A binder to this site on the VAC14 homolog of flowering plants faces a mixed surface, where leucine, alanine and phenylalanine lie among acidic and basic side chains on helices and adjoining loops. Covering the nonpolar parts can pay, but shutting a charge away from water without a partner is costly. Here a nanobody was edited against that surface. All structures and verdicts on binding came from computed predictions of the interface, with nothing measured.

Target sequence: MADALSVIPAAVLRNLSDKLYEKRKNAALEVEGIVKQLAAAGDHDKITAVIKLLTTEFTYSPQSNHRKGGLIGLAAATVGLTTEAAQHLEVSFCI

Starting nanobody: QVQLQESGGGLVQAGGSLRLSCAASGNEDDLFLMGWYRQAPGKEREFVAAIFYSGTPAYADSVKGRFTISRDNAKNTVYLQMNSLKPEDTAVYYCASIMYDYWGQGTQVTVSS

Co-folded model of the target and the binder:
């Protein structure tokens, strides 16, 4: 958990949970970029921590805006992983 | 808006314990991720511990195993149990609503050797 908090800025987490869709979308693009960088660096522990943060703390939150943030954030993380996997097929099969 | 009030700081001998409290009031949605930071004189503020609304904690390596963060959502209060205190733990401790950048005024913790 501390690893996820070290790689995702607090402002990005706040904007993921914003009431405005445009802010959530832009924050999700930042999450996608962070996950791409972690995947390119082979930092699977931090990728796992980011996904666990978004699933356990955001997506299953009793608060609606946090759930929306979790869902769009997970979609962005998946795109970041899939984009990196498509560029490096042998690496993606090792995850 | 959120207002945060720390308490429980003081002077303690090395090896001792203190328990900090952070009473929160205002918009409960802004209490999703709560935490403690500390700042010693001449140093930058550093992360100590955080806790999600679910009760899931996170700790800085320097305090892991010695400090325990907890929360009581019915009272909107966050606690930091500090055990095995060292002179290096001497600082002003701040409660924060991390995602929304709300901060308390701080409480002094002084650990004498």
């Amino acid at each position: 958990m501390a690893d996820a908090l070290s790689v995702i800025p607090a402002a990005v987490l706040r904007n993921l949970s914003d009431k405005l869709y445009e802010k959530r979308k832009n924050a999700a693009l930042e999450v996608e970029g962070i996950v791409k960088q972690l995947a390119a660096a082979g930092d699977h522990d931090k990728i796992t921590a980011v996904i666990k943060l978004l699933t356990t703390e955001f997506t299953y939150s009793p608060q609606s805006n946090h759930r929306k943030g979790g869902l769009i954030g997970l979609a962005a993380a998946t795109v970041g992983l899939t984009t990196e996997a498509a560029q490096h097929l042998e690496v993606s099969f090792c995850i | 808006q959120v207002q945060l009030q720390e308490s429980g700081g003081g002077l303690v001998q090395a090896g001792g314990s203190l328990r900090l409290s952070c009473a929160a009031s205002g918009n409960e949605d802004d209490l999703f991720l709560m935490g403690w930071y500390r700042q010693a004189p001449g140093k930058e503020r550093e992360f100590v511990a955080a806790i999600f609304y679910s009760g899931t904690p996170a700790y800085a390596d320097s305090v892991k195993g010695r400090f325990t963060i907890s929360r009581d959502n019915a009272k909107n209060t966050v606690y930091l149990q500090m055990n095995s205190l060292k002179p290096e733990d001497t600082a002003v401790y701040y409660c924060a609503s991390i995602m929304y950048d709300y901060w308390g005024q701080g409480t002094q913790v002084t650990v004498s050797s």

Numbering runs sequentially along each chain, without an antibody scheme. In the starting model, the nanobody's Phe32 in CDR1 rested against the target's Glu57, Phe58 and His66. In CDR2, Phe52 covered the target's Met1, Leu53 and Glu57, while Ser54 and Thr56 hydrogen-bonded to that glutamate. In CDR3, Met99 and Tyr100 met the target's Arg14. This design served as the current lead until a variant surpassed it.

The first variant carried F52E in CDR2 and scored far below the current lead. The phenylalanine had lain across the target's Met1, Leu53 and Glu57, whereas the glutamate version could not be placed with confidence. Putting a carboxylate beside the target's own Glu57 probably introduced repulsion while also giving up nonpolar contact.

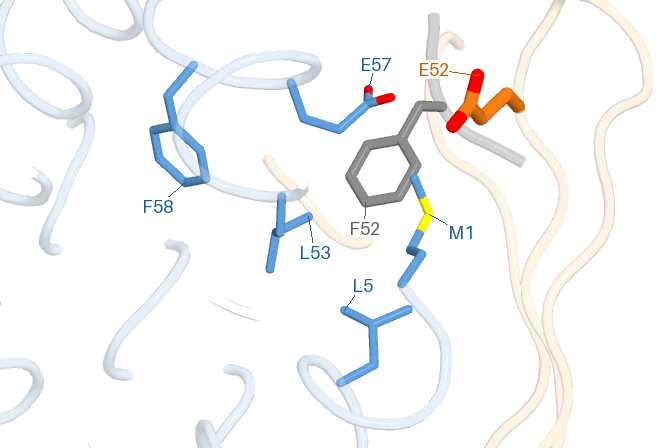
F52E, with the old side chain in gray, the new one in orange and the target's Met1, Leu5, Leu53, Glu57 and Phe58 in blue. Here and below, any dashes link polar atoms that lie close in one sampled model; the text counts only contacts that most of the models share.

With D29S, F32R, A58I and M99A together, predicted binding was greatly reduced. No reliable pose remained to inspect. Alanine could hardly reproduce the packing of the binder's Met99 on the target's Leu13, Arg14 and Phe58, and arginine put a charge where Phe32 had offered a flat ring. Either might have hurt, as might the other two edits.

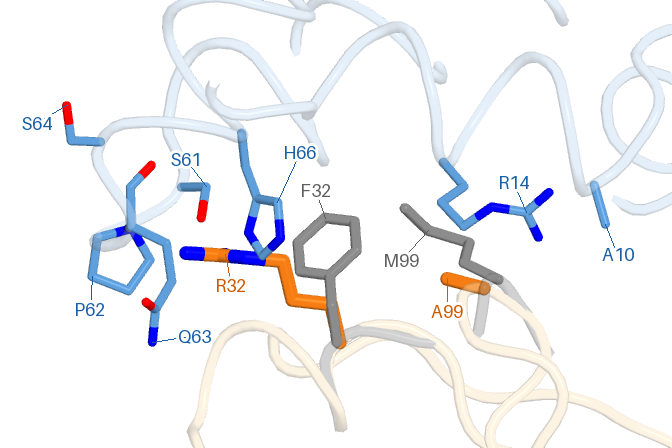
M99A and F32R laid onto the earlier design's pose, with target residues including Ala10, Arg14, Pro62 and His66.

L33W in CDR1, paired with I98V in CDR3, came out far behind in the prediction. The original residues had only grazed the target's Leu5 and Ala10, respectively, and the variant had no dependable pose. Light contact need not mean spare room, so the bulky tryptophan may have crowded the interface, though its effect was not separated from the valine's.

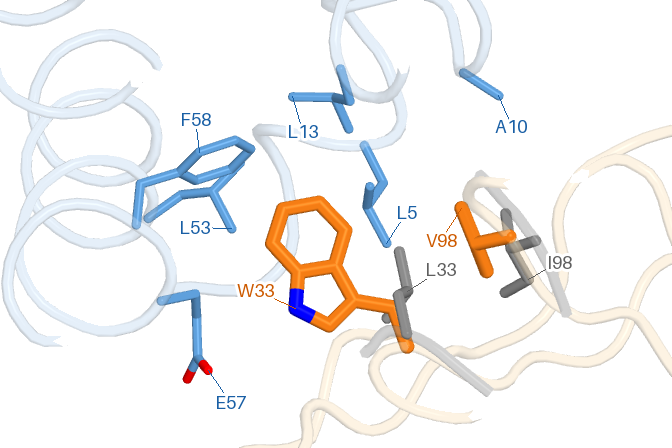
L33W and I98V with the target's Leu5, Ala10, Leu13, Leu53, Glu57 and Phe58.

The next variant combined D29Q, F32S, P57V and A58F, and the modelled interface deteriorated sharply. Its position on the target was uncertain. Serine removed the ring that had met the target's Glu57, Phe58 and His66, while the two CDR2 edits altered the stretch facing the target's Met1 and Ala2. The loss could not be assigned to any one edit.

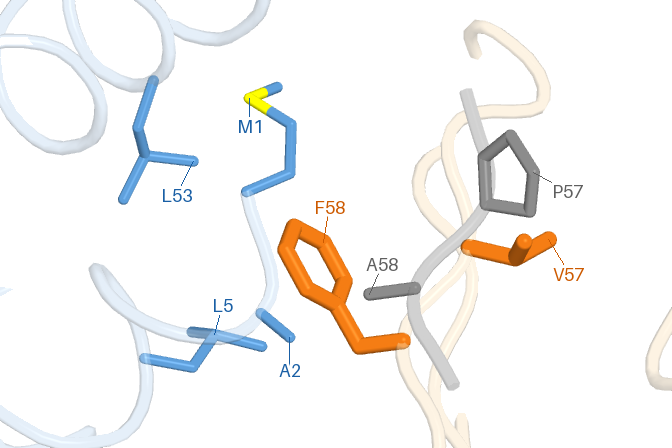
A58F and P57V with the target's Met1, Ala2, Leu5 and Leu53.

D29N with T56K scored far below the current lead. The binder's Asn29 gained a hydrogen bond to the target's Gln63, which the aspartate had only brushed. At binder position 56, however, the threonine's bond to the target's Glu57 disappeared, and the lysine lay against the target's Met1, close to the similarly charged Lys52. The binder's Met99 also lost its backbone bond to Arg14. Repulsion and lost bonds plausibly outweighed the gain, a reminder that a lysine placed near an acid may find another base instead.

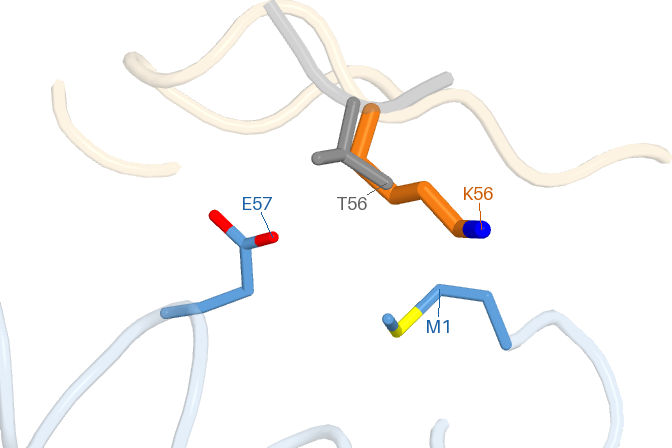
T56K with the target's Met1 and Glu57.

F32W and P57I together were predicted to destabilize the complex severely, and no trustworthy pose emerged. Tryptophan kept an aromatic side chain at binder position 32 but needed more space than the phenylalanine beside the target's Phe58 and His66. Isoleucine removed a proline's backbone constraint from CDR2. Either change could have disturbed the fit.

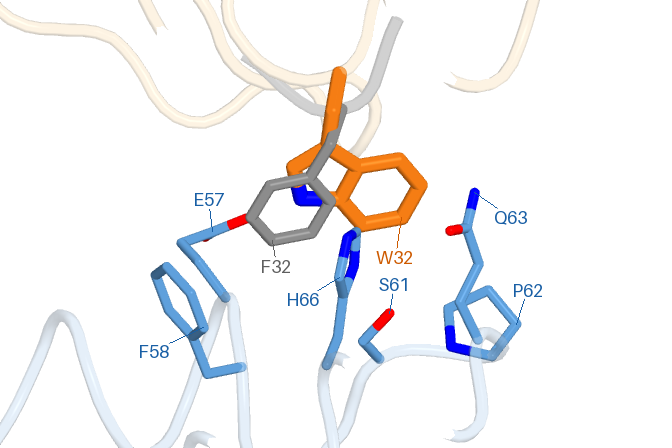
F32W with target residues including Glu57, Phe58, Pro62 and His66.

For Y53F, P57V, I98L and Y100N, predicted binding fell a long way. The binder's Tyr53 had leaned on the target's Pro62, and its Tyr100 on Arg14. Asparagine offers much less surface to an arginine than a ring does, but with four edits and no settled pose, that was only one candidate explanation.

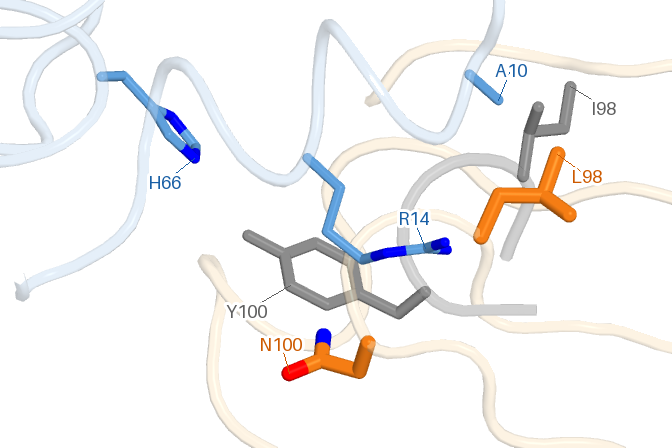
I98L and Y100N with the target's Ala10, Arg14 and His66.

A variant with F52N in CDR2 and D101G in CDR3 came out ahead in the prediction. The binder's Asn52 gave up the phenylalanine's contacts with the target's Met1 and Leu53, but lay against Glu57 and hydrogen-bonded to it. An amide can donate to a carboxylate without bringing a negative charge of its own. Gly101 just reached the target's Arg14, where the aspartate had made no lasting contact.

The pose also shifted. The binder's Phe32 left the target's Glu57 and Phe58 for Pro62 and Gln63, framework Tyr37 settled on the target's Ala10, and the binder's Ser54 lost its bond to Glu57. Neither edit was tested alone, and both were carried forward in the current lead.

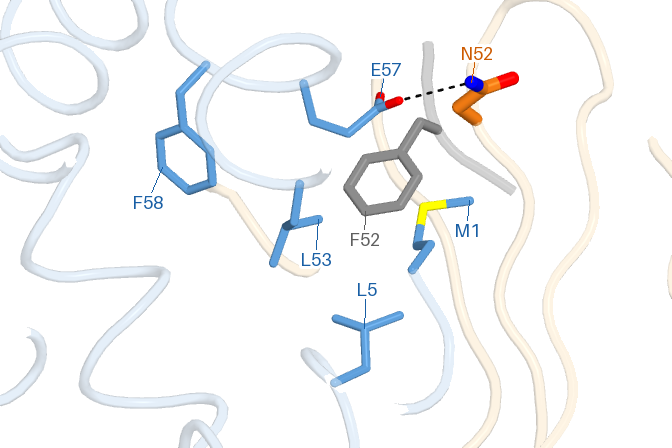
F52N with the target's Met1, Leu5, Leu53, Glu57 and Phe58.

When F32E and N52D were added, the modelled interface deteriorated badly. Neither acid kept a steady hold on the target, so the binder lost both the ring's packing on Pro62, Gln63 and His66 and the amide's bond to Glu57. Some contacts formed elsewhere, while the binder's Ile98 traded the target's Leu13 for Leu5. Aspartate resembles asparagine in shape but lacks its side-chain donor and would be expected to repel Glu57, echoing the earlier glutamate at this position.

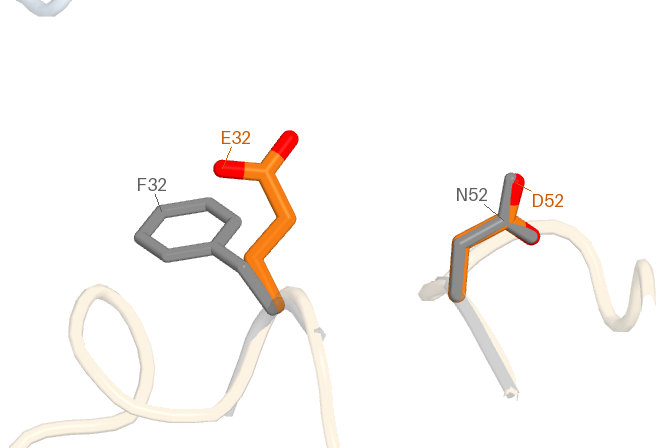
F32E and N52D, with the old binder laid onto the new pose and no target residue near enough to draw.

The combination of F32Y, T56S, I98L and G101L scored far below the current lead and could not be positioned reliably. Three of these edits were chemically conservative, yet tyrosine added a hydroxyl to the ring by the target's Pro62, and leucine changed the branching of the side chain on the target's Leu13. Replacing the binder's Gly101 also restricted the CDR3 backbone. Which mattered most was unresolved.

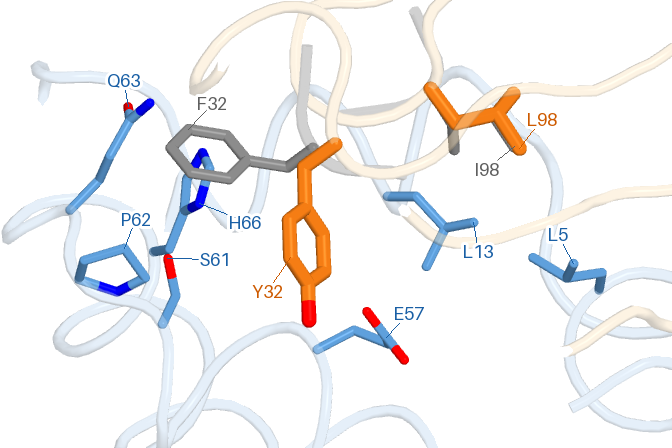
F32Y and I98L with target residues including Leu13, Pro62, Gln63 and His66.

N52H alone greatly reduced predicted binding. The asparagine had been hydrogen-bonded to the target's Glu57, whereas the histidine variant had no convincing pose. Histidine can also donate a hydrogen bond, so the result suggested that in this pose the donor's size and reach mattered too.

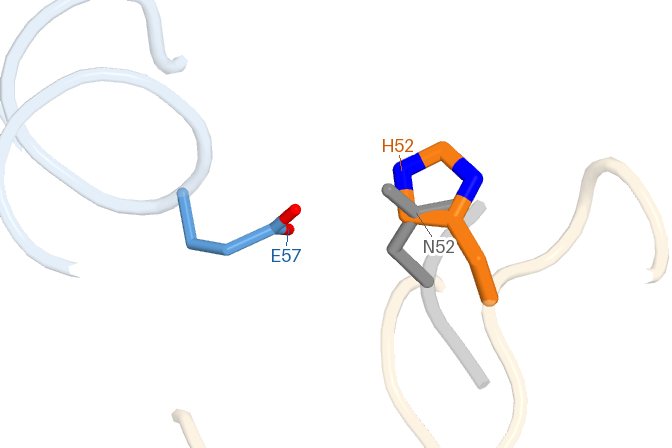
N52H with the target's Glu57.

P57V, this time by itself, came out far behind in the prediction. Proline and valine both made only glancing contact with the target's Met1, so the contacts did not explain the loss. The proline may have helped hold CDR2 in shape. This edit could also have contributed to the losses in the earlier variants that contained it.

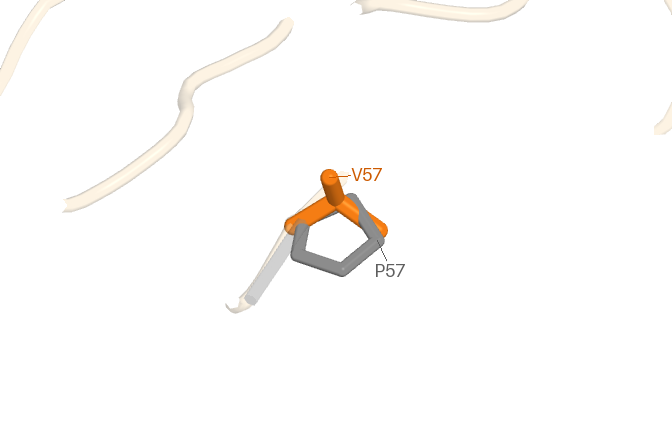
P57V, with no target residue near enough to draw.

Together, F32H, A50V, T56L and A58K were predicted to destabilize the complex greatly, leaving the pose undetermined. Histidine put a more polar ring by the target's Pro62, valine added bulk near its Leu5, and leucine and lysine lengthened side chains near its Met1. Crowding or a poorly accommodated charge was possible, but neither was isolated.

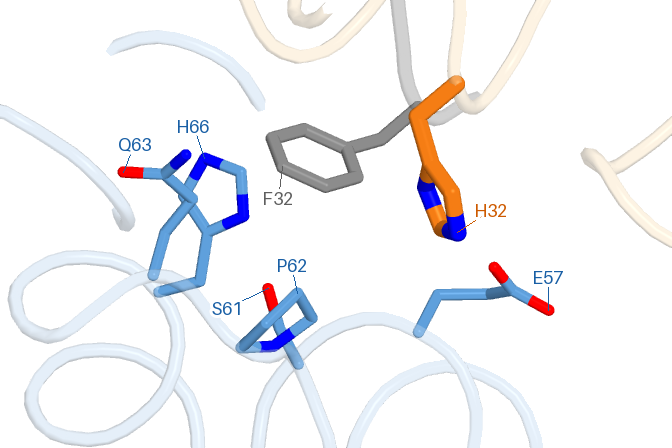
F32H with the target's Glu57, Ser61, Pro62, Gln63 and His66.

With the single edit Y53K in CDR2, predicted binding was improved. The tyrosine had no longer been in steady contact with the target, and the lysine only skimmed the target's Pro62. So little contact hardly accounted for the gain, although an exposed position may simply have suited a flexible, water-friendly side chain. This variant became the current lead.

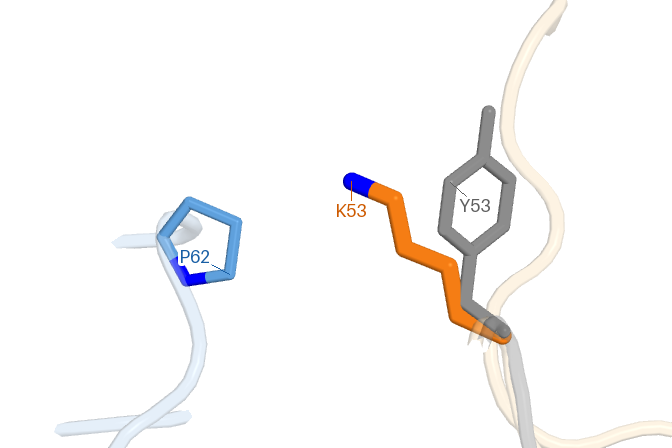
Y53K with the target's Pro62.

F32M with I98V scored below the current lead. The binder's Met32 kept the contact with the target's Pro62 but not those with Gln63 and His66, and Val98 still rested on the target's Leu13. The binder gained packing elsewhere, with Phe47 on Ser6, Met99 on Glu57 and Tyr100 on His66. Those additions did not translate into a better prediction, perhaps because the new side chains fitted less snugly.

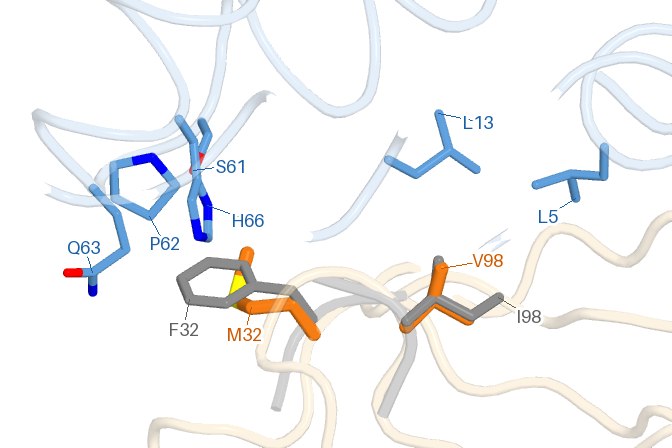
F32M and I98V with target residues including Leu13, Pro62, Gln63 and His66.

Another variant brought F32L, K53H, T56E and A58Y, and the modelled interface improved. The most visible change was at binder position 58. Alanine had met the target's Met1 and Ala2, while tyrosine also reached Leu5 and Glu57 and hydrogen-bonded to the glutamate. A ring with a hydroxyl suits a place where nonpolar surface adjoins an acid. The binder's Glu56 lightly touched the target's Lys52 and Thr56, putting an opposite charge where Lys56 had earlier put a like one.

The binder's Leu32 kept only the contact with the target's Pro62, much as methionine had, and His53 made no steady contact. Elsewhere, the binder's Leu33 came to rest on Glu57, and Tyr100 met His66 and formed a backbone bond to Arg14. Tyr58 was a plausible contributor, but the gain belonged to the four edits together, and all entered the current lead.

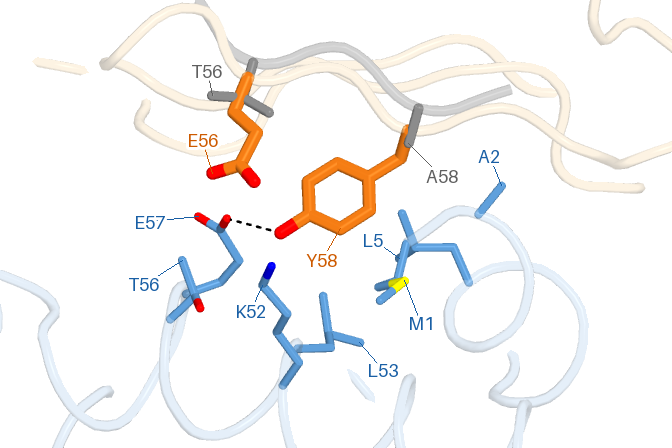
A58Y and T56E with target residues including Met1, Ala2, Leu5, Lys52 and Glu57.

L33R in CDR1 came out far behind in the prediction. Leucine had lain against the target's Glu57, and although arginine might seem a natural partner for that acid, no credible pose resulted. As with the earlier tryptophan, a larger side chain may not have fitted here, and the edit was not kept.

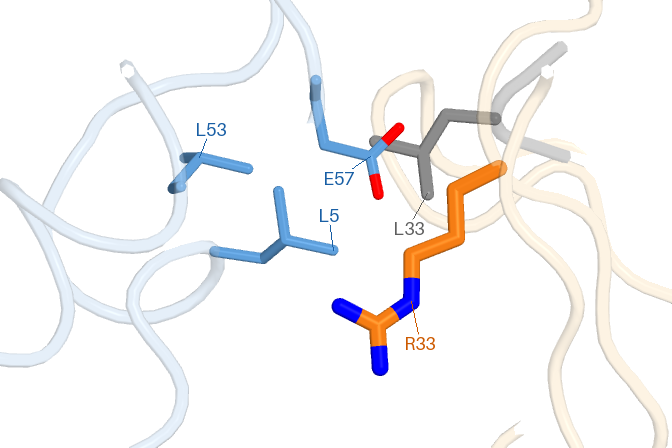
L33R with the target's Leu5, Leu53 and Glu57.

The best design overall was therefore the one carrying F32L, F52N, Y53H, T56E, A58Y and D101G relative to the start. It scored far above the starting nanobody, and its interface was predicted with confidence.

Final nanobody: QVQLQESGGGLVQAGGSLRLSCAASGNEDDLLLMGWYRQAPGKEREFVAAINHSGEPYYADSVKGRFTISRDNAKNTVYLQMNSLKPEDTAVYYCASIMYGYWGQGTQVTVSS

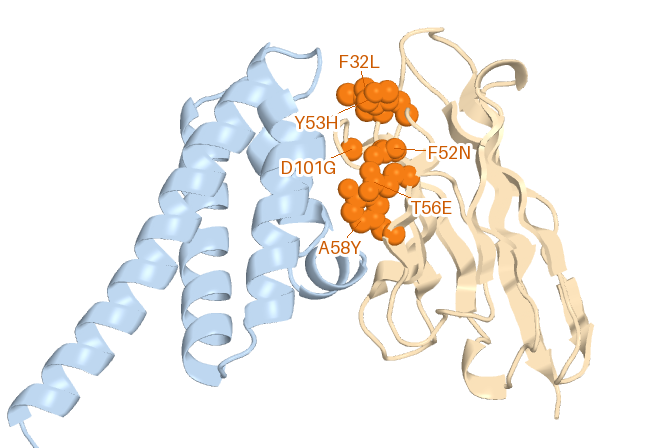
The whole final complex, with the target in pale blue, the binder in pale orange and side chains that differ from the start as orange spheres.

For this target, the predictions favored surrounding its Glu57 with neutral hydrogen-bond donors and nonpolar packing: a compact amide at binder position 52, a tyrosine at 58 that also covered the target's Met1, Ala2 and Leu5, and leucine at 33. Nonpolar side chains carried much of the rest, with the binder's Leu32 on Pro62, Ile98 on Leu13, Phe47 on Ala2, Leu5 and Ser6, and Tyr37 and Trp103 on Ala10. In CDR3, Met99 and Tyr100 both packed on the target's His66, Met99 also on Phe58, and their backbones bonded to Ser17 and Arg14, respectively.

The predictions favored keeping the binder's Pro57 and avoiding acids or histidine at position 52 and arginine at 33. Less certainly, because these edits came with others, they argued against tryptophan at 33 and lysine at 56, near the target's Lys52. One pairing of like charges remained untested, between the binder's Asp61 and the target's Asp3.